# Design review: an antibody Fv against a mixed-charge loop surface on a methionine–tRNA ligase

The target was methionine–tRNA ligase from Candidatus Roizmanbacteria, an enzyme that joins methionine to its tRNA. The site posed a mixed chemical problem. Target Arg31 and Lys32 carry positive charge, target Glu55, Asp61, Glu93 and Glu95 carry negative charge, and greasy or aromatic residues such as Pro26, Leu54, Ile56 and Phe97 lie among them. A binder had to match charge in one place and cover carbon-rich surface in another.

Every structure and outcome described here was computed; none was measured at the bench. Residues are numbered sequentially along each chain as shown, not by an antibody scheme.

Target sequence: MDKNTIGFKDFEKLDLRIGEVKDATPVEGSRKLMMLTVDFGTYREPATILAGILEIYNKEDVVGKKFIFVANLEPKEMAGALSNGMMLAADVENEPFLLEVPQKLANGSQVC

Starting antibody, heavy and light chains: VH: QVQLQESGPGLVAPSQSLSITCTVSGFSLTNYVMNWVRQPPGKGLEWLGMIGVKGYKAYNSALKSRLSISKDNSKSQVFLKMNSLHTDDTARYYCARTRRDSFDYWGQGTTVTVSS VL: DIVLTQSPASLSASVGETVTITCRASGNVGFLLAWYQQKQGKSPQLLVYYASNLADGVPSRFSGSGSGTQYSLKINSLQPDDFGSYYCQHSKGEITFGGGTKLEIK

Folding the sequences together gives this model.
Amino acid sequence: MDKNTIGFKDFEKLDLRIGEVKDATPVEGSRKLMMLTVDFGTYREPATILAGILEIYNKEDVVGKKFIFVANLEPKEMAGALSNGMMLAADVENEPFLLEVPQKLANGSQVC
Amino acid sequence: QVQLQESGPGLVAPSQSLSITCTVSGFSLTNYVMNWVRQPPGKGLEWLGMIGVKGYKAYNSALKSRLSISKDNSKSQVFLKMNSLHTDDTARYYCARTRRDSFDYWGQGTTVTVSS
Amino acid sequence: DIVLTQSPASLSASVGETVTITCRASGNVGFLLAWYQQKQGKSPQLLVYYASNLADGVPSRFSGSGSGTQYSLKINSLQPDDFGSYYCQHSKGEITFGGGTKLEIK
Repeated sequence: MDKNTIGFKDFEKLDLRIGEVKDATPVEGSRKLMMLTVDFGTYREPATILAGILEIYNKEDVVGKKFIFVANLEPKEMAGALSNGMMLAADVENEPFLLEVPQKLANGSQVC
Repeated sequence: QVQLQESGPGLVAPSQSLSITCTVSGFSLTNYVMNWVRQPPGKGLEWLGMIGVKGYKAYNSALKSRLSISKDNSKSQVFLKMNSLHTDDTARYYCARTRRDSFDYWGQGTTVTVSS
Repeated sequence: DIVLTQSPASLSASVGETVTITCRASGNVGFLLAWYQQKQGKSPQLLVYYASNLADGVPSRFSGSGSGTQYSLKINSLQPDDFGSYYCQHSKGEITFGGGTKLEIK
């Protein structure tokens, strides 16, 4: 199903930010969920964000690296833990592929 | 050609441990999640656990304390160990490959009988 | 844990008939549902992934459908080779299988 066309004001509702993963641990009992501690620099407090990447990636693939996050999603409970955002990744046949961004980018930088 | 083949002990006494090896060919274990599934005689399928591309393991919560899954990528082998066997652990044991959140290839399975 | 309930548990049908097997989930599995065929003495074979996509080499007389908590496998124009057991499986969280449906040809 194709998504409807949106206006720029709809896109502006998303708070897209550069975040650095400071820690990553498996969610207990989950086959897929990794719990990320994400640093956004001075933009906001660090966030706990769940990502369904654990079947393919481990902690060493993400810790110390920077990615794009949706920082303004309503908190969502997943497998008994709370996610306060979403990591952007490419989705190929429901398999995630990480989109690492350059280290020189400051944590909390706006993406548009 | 993708192939999976299980090799196990056949007959095992209660309270002992079970070790099964799954040998694969036609694909690399560095690219696929692998699973263990069992089927008691005349009954349905039960997922036991998995090992991810980078070695993360998850187990059936009811059996977790008795299970250990590992792999050797260079030998194309996946291993299942189950401790403290009961007669209820008698089953055909399968390894299976994940693709598209389902099991696209299965081994032929190996029968393990737990009997005193 | 999400429990899958298959119905019917067994089914007899004639060659040429159309049958439907259902799989009800105790919670939303979000398209993460597969169907397998298992012939007696053999390993399971994947028929359907993501609820409705046919696996490679599966005849088009098989079709999967459903969403949320209700799923079905339909077999049109039954062939003698279709007898055996059928299992649904979800991969939302801990993987579980349905109890199976045994299809016997009259």

Each variant below was built on the template, meaning the best design up to that point.

## 1. Heavy-chain Y56W and R99Y

This variant paired two heavy-chain swaps, Y56W and R99Y, and was predicted to be harmless, scoring level with the template, which stayed in place. Heavy-chain Tyr56 had rested on target Pro26, Arg31 and Leu54 and hydrogen-bonded to the backbone of Ser30. Trp56 kept Pro26, Leu54 and that hydrogen bond, and added one to the backbone of Arg31. Heavy-chain Arg99 had only grazed target Glu93, and Tyr99 made no lasting contact. One aromatic probably replaced another adequately at position 56.

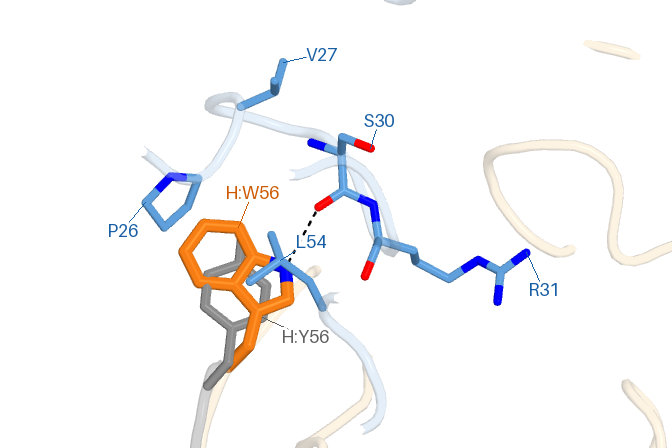
Heavy-chain Y56W near target Pro26, Ser30, Arg31 and Leu54, with the old side chain gray, the new one orange and target residues blue. Each close-up shows one of several predicted models, with close polar atoms joined by dashes; some don't hold up in repeat predictions, and the text doesn't count them.

## 2. Heavy-chain V33P and V53Y

Here heavy-chain V33P was joined to heavy-chain V53Y. The variant was far inferior by the score, and the template was kept. Heavy-chain Val33 had sat against target Glu55, while Val53 shared a backbone-to-backbone hydrogen bond with Glu55 and covered Ile56. With both swaps in, the model could not settle the antibody on the site, so no new contacts could be read. The contacts do not show which swap was responsible.

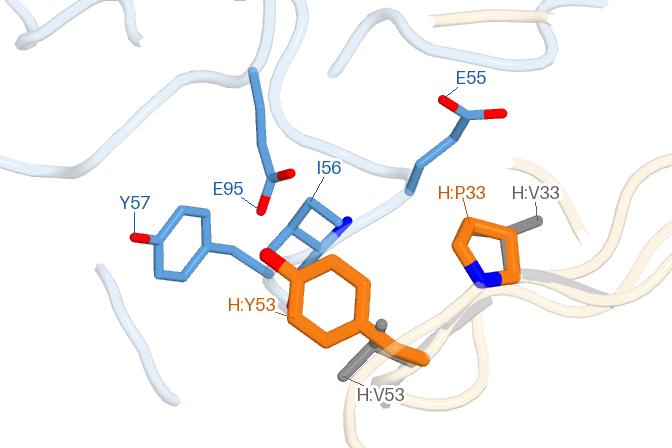
Heavy-chain V53Y and V33P, laid onto the earlier design's pose, near target Glu55, Ile56 and Tyr57.

## 3. Heavy-chain V53W and T98F

Two heavy-chain swaps, V53W and T98F, made up this variant. It outperformed the template in silico and became the new one. Trp53 kept the backbone pairing with target Glu55 and the contact with Ile56, and also covered Glu55 and Phe97. Phe98 replaced a threonine that had no steady contact, and it only brushed Arg31 and Glu55. The larger aromatic surface at 53 was a likely contributor, though the two swaps were not separated.

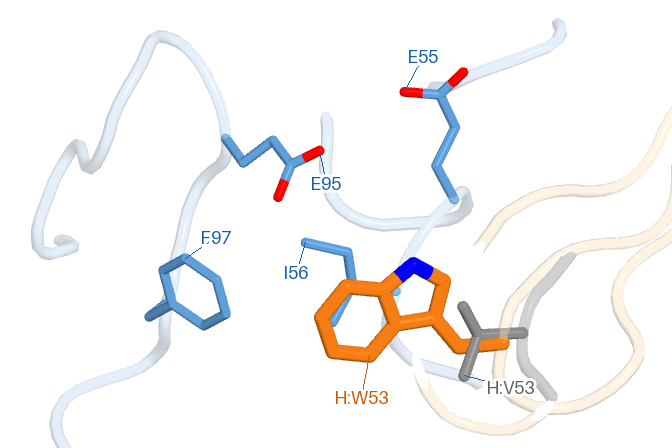
Heavy-chain V53W near target Glu55, Ile56 and Phe97.

## 4. Heavy-chain R99N and light-chain I95Y

The next variant combined heavy-chain R99N with light-chain I95Y. It underperformed badly in silico, leaving the template unchanged. In that template, heavy-chain Arg99 formed a salt bridge with target Glu93, and light-chain Ile95 lay against target Arg31. Neither contact could be traced afterward, because the predicted docking became uncertain. Asparagine has no charge to offer Glu93, which may have contributed, but the light-chain swap could equally have been at fault.

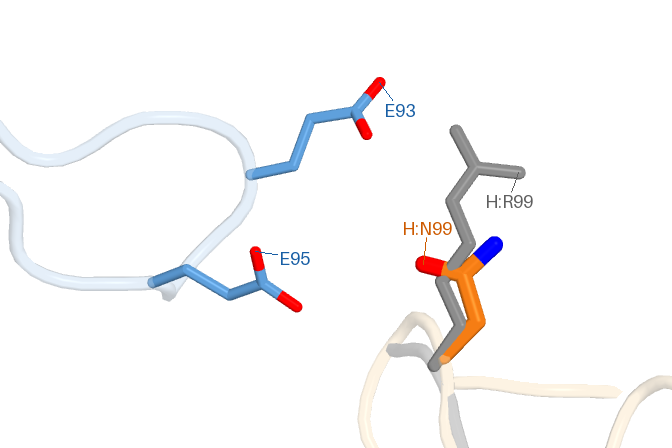
Heavy-chain R99N, laid onto the earlier design's pose, near target Glu93 and Glu95.

## 5. Heavy-chain W53V and A58F

This variant carried heavy-chain W53V together with heavy-chain A58F. By the score it was neither superior nor inferior, and the template stood. Val53 kept the backbone pairing with target Glu55 and the contact with Ile56, but lost the tryptophan's cover over Glu55 and Phe97. Phe58 reached Gly29 and Ser30 as well as Arg31, where Ala58 had touched Arg31 alone; heavy-chain Trp47 let go of Arg31. Surface gained at 58 may have offset surface lost at 53.

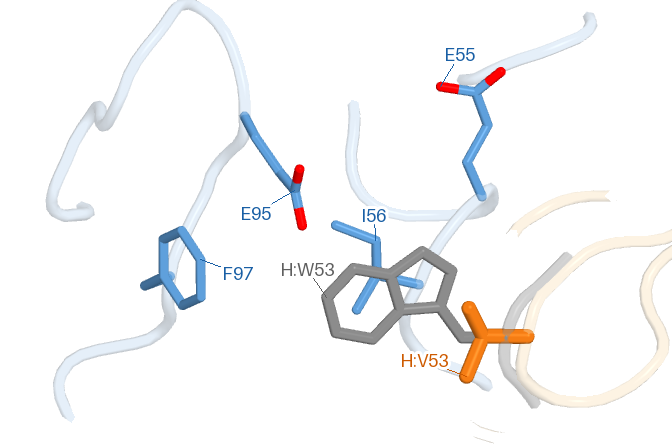
Heavy-chain W53V near target Glu55, Ile56 and Phe97.

## 6. Heavy-chain W53I and F98T

Heavy-chain W53I was tested alongside heavy-chain F98T. The pair was predicted to be strongly harmful and was not carried forward. Ile53 retained the backbone pairing with target Glu55 and still covered Ile56, but gave up Phe97. Thr98 lost the light touch on Arg31 and Glu55. Less aromatic surface is a plausible part of the cause, yet the contacts do not explain so large a drop, since Val53 had lost the same cover without a net penalty when paired with Phe58.

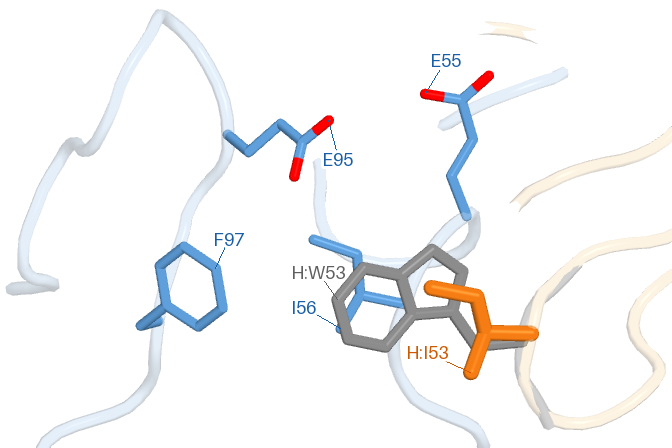
Heavy-chain W53I near target Glu55, Ile56 and Phe97.

## 7. Heavy-chain F98L and light-chain I95S

In this variant, heavy-chain F98L accompanied light-chain I95S. It was far inferior by the score, so the template remained. Heavy-chain Phe98 had made only slight contact with target Arg31 and Glu55, whereas light-chain Ile95 had lain firmly against Arg31. The model lost its confidence in how the antibody sat. Serine is smaller and more polar than isoleucine, so lost cover over Arg31 may have mattered, but the blame cannot be divided.

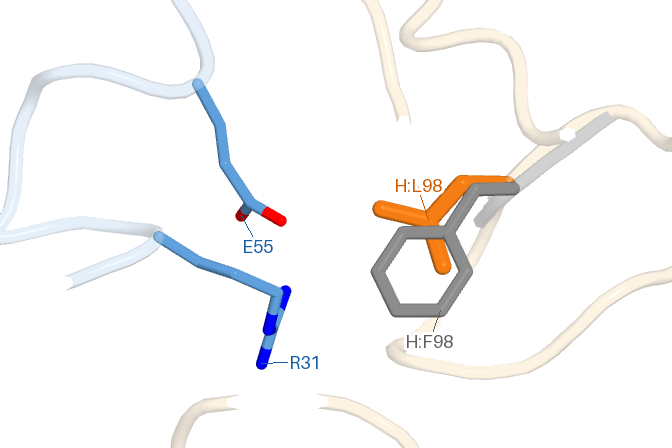
Heavy-chain F98L, laid onto the earlier design's pose, near target Arg31 and Glu55.

## 8. Heavy-chain Y56F and light-chain G93N

Heavy-chain Y56F was combined with light-chain G93N, and the result was predicted to be harmless: no real change, and no new template. Phe56 stayed against target Pro26, Arg31 and Leu54 but lost the tyrosine's hydrogen bond to the backbone of Ser30. Light-chain Asn93 kept the backbone hydrogen bond to Arg31 that Gly93 had made. The aromatic ring at 56 probably counted for more than its hydroxyl, unless the light-chain swap masked a small loss.

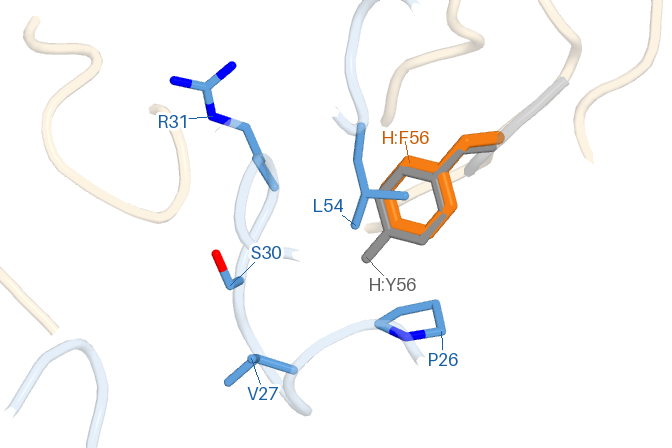
Heavy-chain Y56F near target Pro26, Ser30, Arg31 and Leu54.

## 9. Heavy-chain W53Y, A58V and D101L, and light-chain S91N

Four swaps arrived together: heavy-chain W53Y, A58V and D101L, and light-chain S91N. The variant underperformed in silico by a wide margin, and the template was retained. Among the contacts at stake were heavy-chain Trp53 over target Ile56 and Phe97, and heavy-chain Asp101, which bridged to Lys32 and hydrogen-bonded to Asn94. No trustworthy placement survived. Leucine cannot pair with Lys32's charge, a possible factor, but four simultaneous changes prevent any firm assignment.

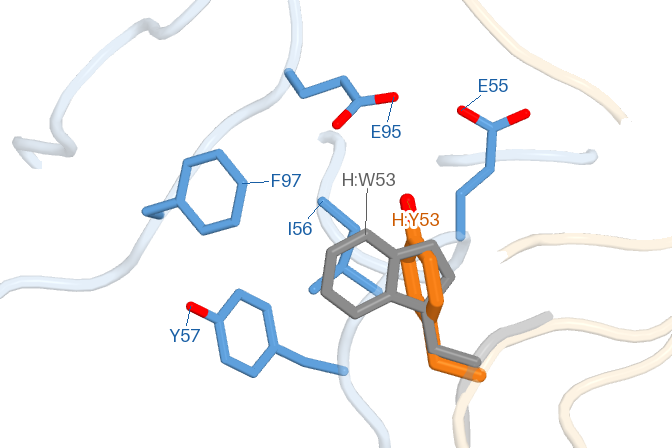
Heavy-chain W53Y, laid onto the earlier design's pose, near target Glu55, Ile56, Tyr57 and Phe97.

## 10. Heavy-chain A58F and light-chain G93Q

This variant brought heavy-chain A58F together with light-chain G93Q. It was superior by the score and became the template. Phe58 spread over target Gly29, Ser30 and Arg31, while heavy-chain Trp47 again gave up Arg31. Light-chain Gln93 preserved the backbone hydrogen bond to Arg31. The broader surface at 58 likely helped, though the glutamine's share was not isolated.

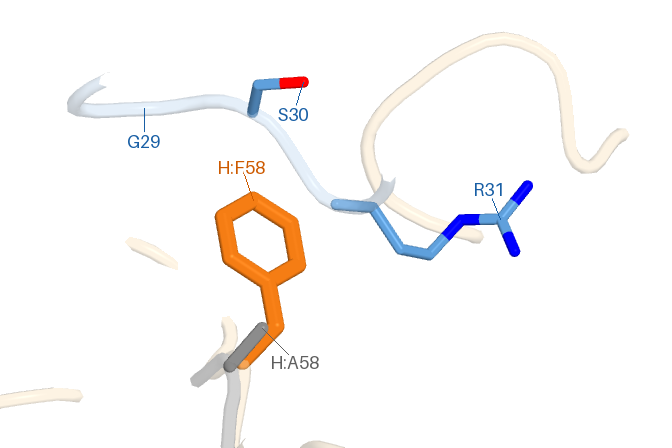
Heavy-chain A58F near target Gly29, Ser30 and Arg31.

## 11. Heavy-chain R100K and D101S

Heavy-chain R100K and heavy-chain D101S were introduced as neighbors. Together they were predicted to be severely harmful, and the template did not move. Arg100 had bridged to target Glu93; Asp101 had bridged to Lys32 and hydrogen-bonded to Asn94. Afterward the antibody's position was no longer predicted reliably. Lysine keeps the positive charge that suits Glu93, while serine gives up the negative charge facing Lys32, so D101S is the likelier culprit, though unproven.

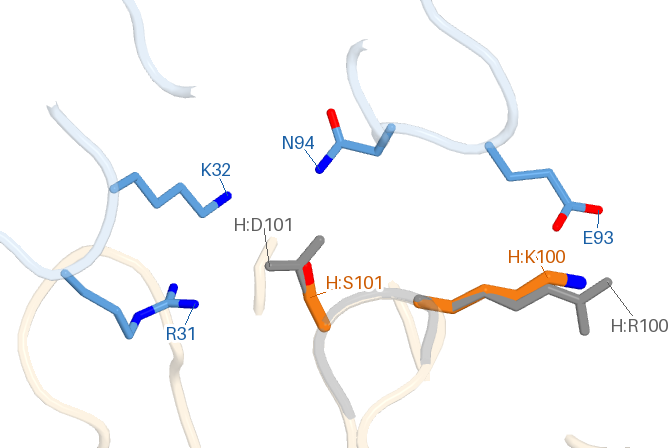
Heavy-chain D101S and R100K, laid onto the earlier design's pose, near target Lys32, Glu93 and Asn94.

## 12. Heavy-chain N31D and R100K, and light-chain G30D and Y50W

Heavy-chain N31D and R100K were joined by light-chain G30D and Y50W. The variant outperformed the template in silico and replaced it. Lys100 preserved the salt bridge with target Glu93. Light-chain Trp50 lay against Glu93, where Tyr50 had lain against Asn94, and heavy-chain Arg99 shifted its salt bridge from Glu93 to Glu95. Neither new aspartate touched the target steadily. Lysine's retained charge explains why that swap was tolerated, but the source of the gain remains unresolved.

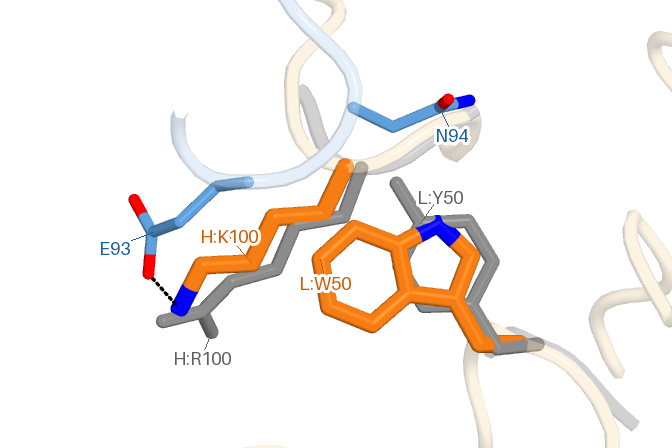
Light-chain Y50W and heavy-chain R100K near target Glu93 and Asn94.

## 13. Heavy-chain K54D and light-chain S91K

The swaps here were heavy-chain K54D and light-chain S91K. The variant was far inferior by the score and was set aside. Heavy-chain Lys54 had bridged to target Asp61 and covered Tyr57 and Asn58, while light-chain Ser91 had given a backbone hydrogen bond to Arg31. The modelled complex lost its definition. Each swap brought a charge toward a target residue of the same sign, so repulsion is a reasonable inference.

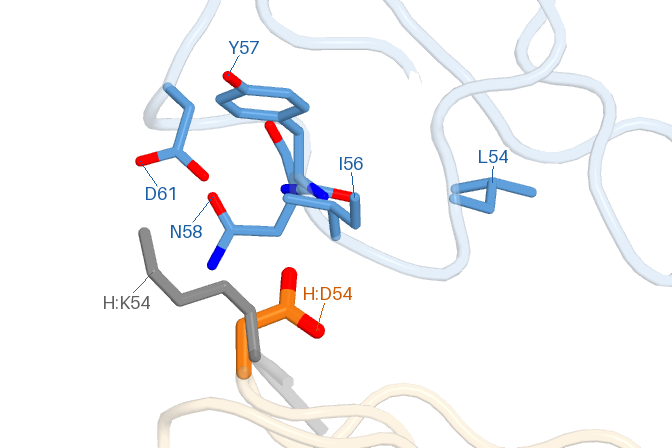
Heavy-chain K54D, laid onto the earlier design's pose, near target Tyr57, Asn58 and Asp61.

## 14. Heavy-chain V33P, M50Q, Y56R and D101T

All four swaps fell on the heavy chain: V33P, M50Q, Y56R and D101T. The variant was predicted to be deeply harmful, and the template was kept. Val33 had met target Glu55, Met50 had covered Arg31, Tyr56 had spanned Pro26, Arg31 and Leu54, and Asp101 had hydrogen-bonded to Asn94. None of this could be recovered with confidence. Arg56 would have set positive charge near Arg31, one possible problem among several.

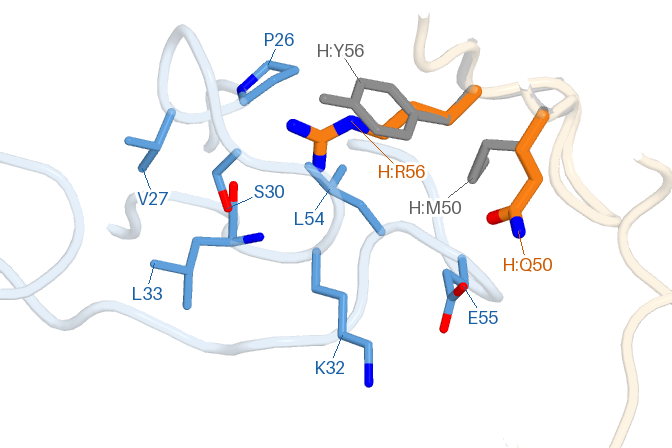
Heavy-chain Y56R and M50Q, laid onto the earlier design's pose, near target Pro26, Ser30, Leu54 and Glu55.

## 15. Heavy-chain V33I and F58R

Heavy-chain V33I was paired with heavy-chain F58R. This variant underperformed heavily in silico, and nothing was carried forward. Val33 had contacted target Glu55, and Phe58 had covered Gly29, Ser30 and Arg31. The predicted binding arrangement fell apart. Arginine at 58 would have faced the like charge of Arg31, a probable difficulty, but the effect of V33I was not tested separately.

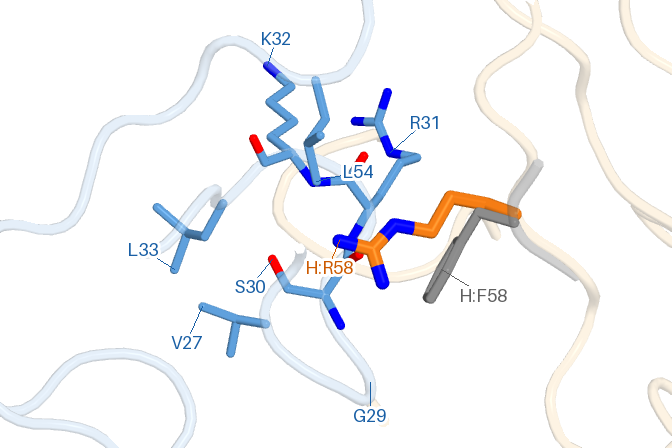
Heavy-chain F58R, laid onto the earlier design's pose, near target Gly29, Ser30 and Arg31.

## 16. Heavy-chain K54A and F98P

This variant held heavy-chain K54A and heavy-chain F98P. By the score it was far inferior, so the template persisted. Ala54 still touched target Tyr57 and gained a backbone hydrogen bond to Asn58, but the salt bridge with Asp61 was gone. Pro98 lost the faint contact with Arg31 and Glu55, and heavy-chain Arg99 turned from Glu95 back to Glu93. Losing the charge opposite Asp61 probably hurt, with F98P as a possible accomplice.

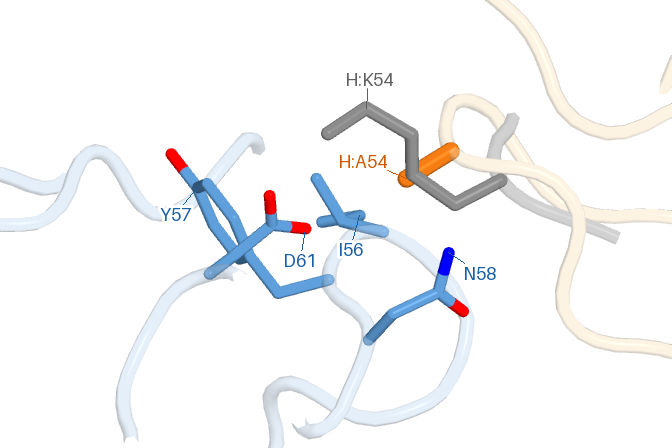
Heavy-chain K54A near target Ile56, Tyr57, Asn58 and Asp61.

## 17. Heavy-chain V33D and F58Y

Heavy-chain V33D was combined with heavy-chain F58Y. The pair was predicted to be greatly harmful and did not displace the template. Val33 had rested on target Glu55, and Phe58 on Gly29, Ser30 and Arg31; neither contact could be confirmed afterward. Aspartate would have put negative charge beside Glu55, making V33D a credible cause, while the effect of tyrosine at 58 stayed unknown.

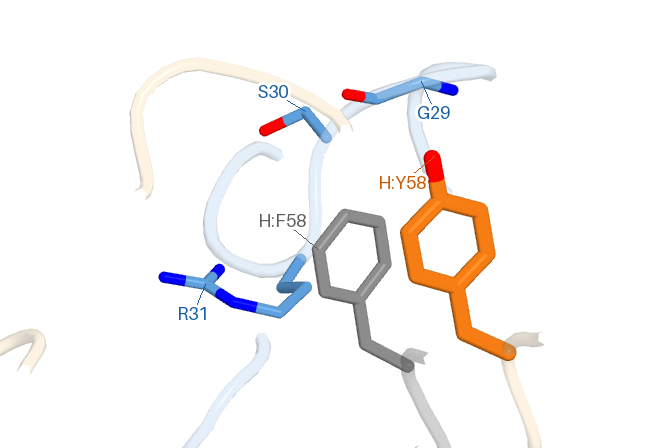
Heavy-chain F58Y near target Gly29, Ser30 and Arg31.

## The final design

The best design overall was the template set by the variant with N31D, R100K, G30D and Y50W. It also carried heavy-chain V53W, T98F and A58F and light-chain G93Q, and was far superior by the score to the starting antibody.

Final antibody, heavy and light chains: VH: QVQLQESGPGLVAPSQSLSITCTVSGFSLTDYVMNWVRQPPGKGLEWLGMIGWKGYKFYNSALKSRLSISKDNSKSQVFLKMNSLHTDDTARYYCARFRKDSFDYWGQGTTVTVSS VL: DIVLTQSPASLSASVGETVTITCRASGNVDFLLAWYQQKQGKSPQLLVYWASNLADGVPSRFSGSGSGTQYSLKINSLQPDDFGSYYCQHSKQEITFGGGTKLEIK

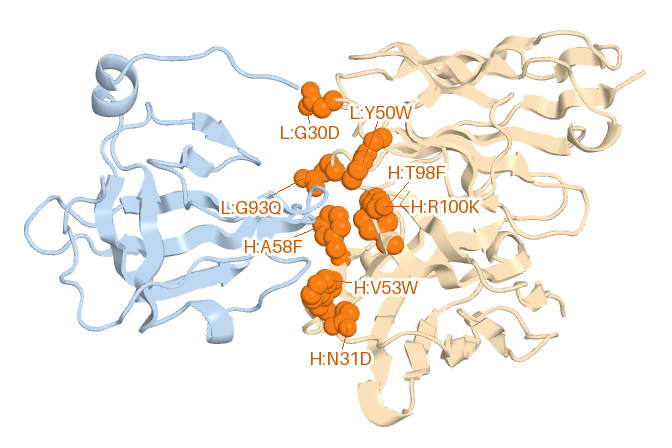
The whole final complex, with the target pale blue, the binder pale orange and the side chains that differ from the start shown as orange spheres.

## What this target wants from a binder

The predictions favored broad aromatic cover from the heavy chain. Tryptophan at 53 suited target Glu55, Ile56 and Phe97, and phenylalanine at 58 suited Gly29, Ser30 and Arg31, although both entered with partners. At 56, tyrosine, tryptophan and phenylalanine all served; arginine appeared only in a failed group.

Charge needed matching. Lysine at heavy-chain 54 fit Asp61, and both variants that removed it fared far worse. Arginine or lysine at 100 could serve Glu93. Aspartate at 101, near Lys32 and Asn94, was best kept: leucine, serine and threonine each appeared in variants that collapsed. Arginine at 99 could reach Glu93 or Glu95, but its importance was less certain, since tyrosine had been harmless there early on.

Heavy-chain Val33 looked worth preserving, as proline, isoleucine and aspartate all coincided with large losses, never alone. On the light chain, Ser91 and Ile95 near Arg31 deserved the same caution, while position 93 accepted glycine, asparagine or glutamine and kept its backbone hydrogen bond. The predictions advise against placing positive charge near Arg31 or negative charge near Glu55 or Asp61, and favor testing swaps singly wherever shared changes left the cause open.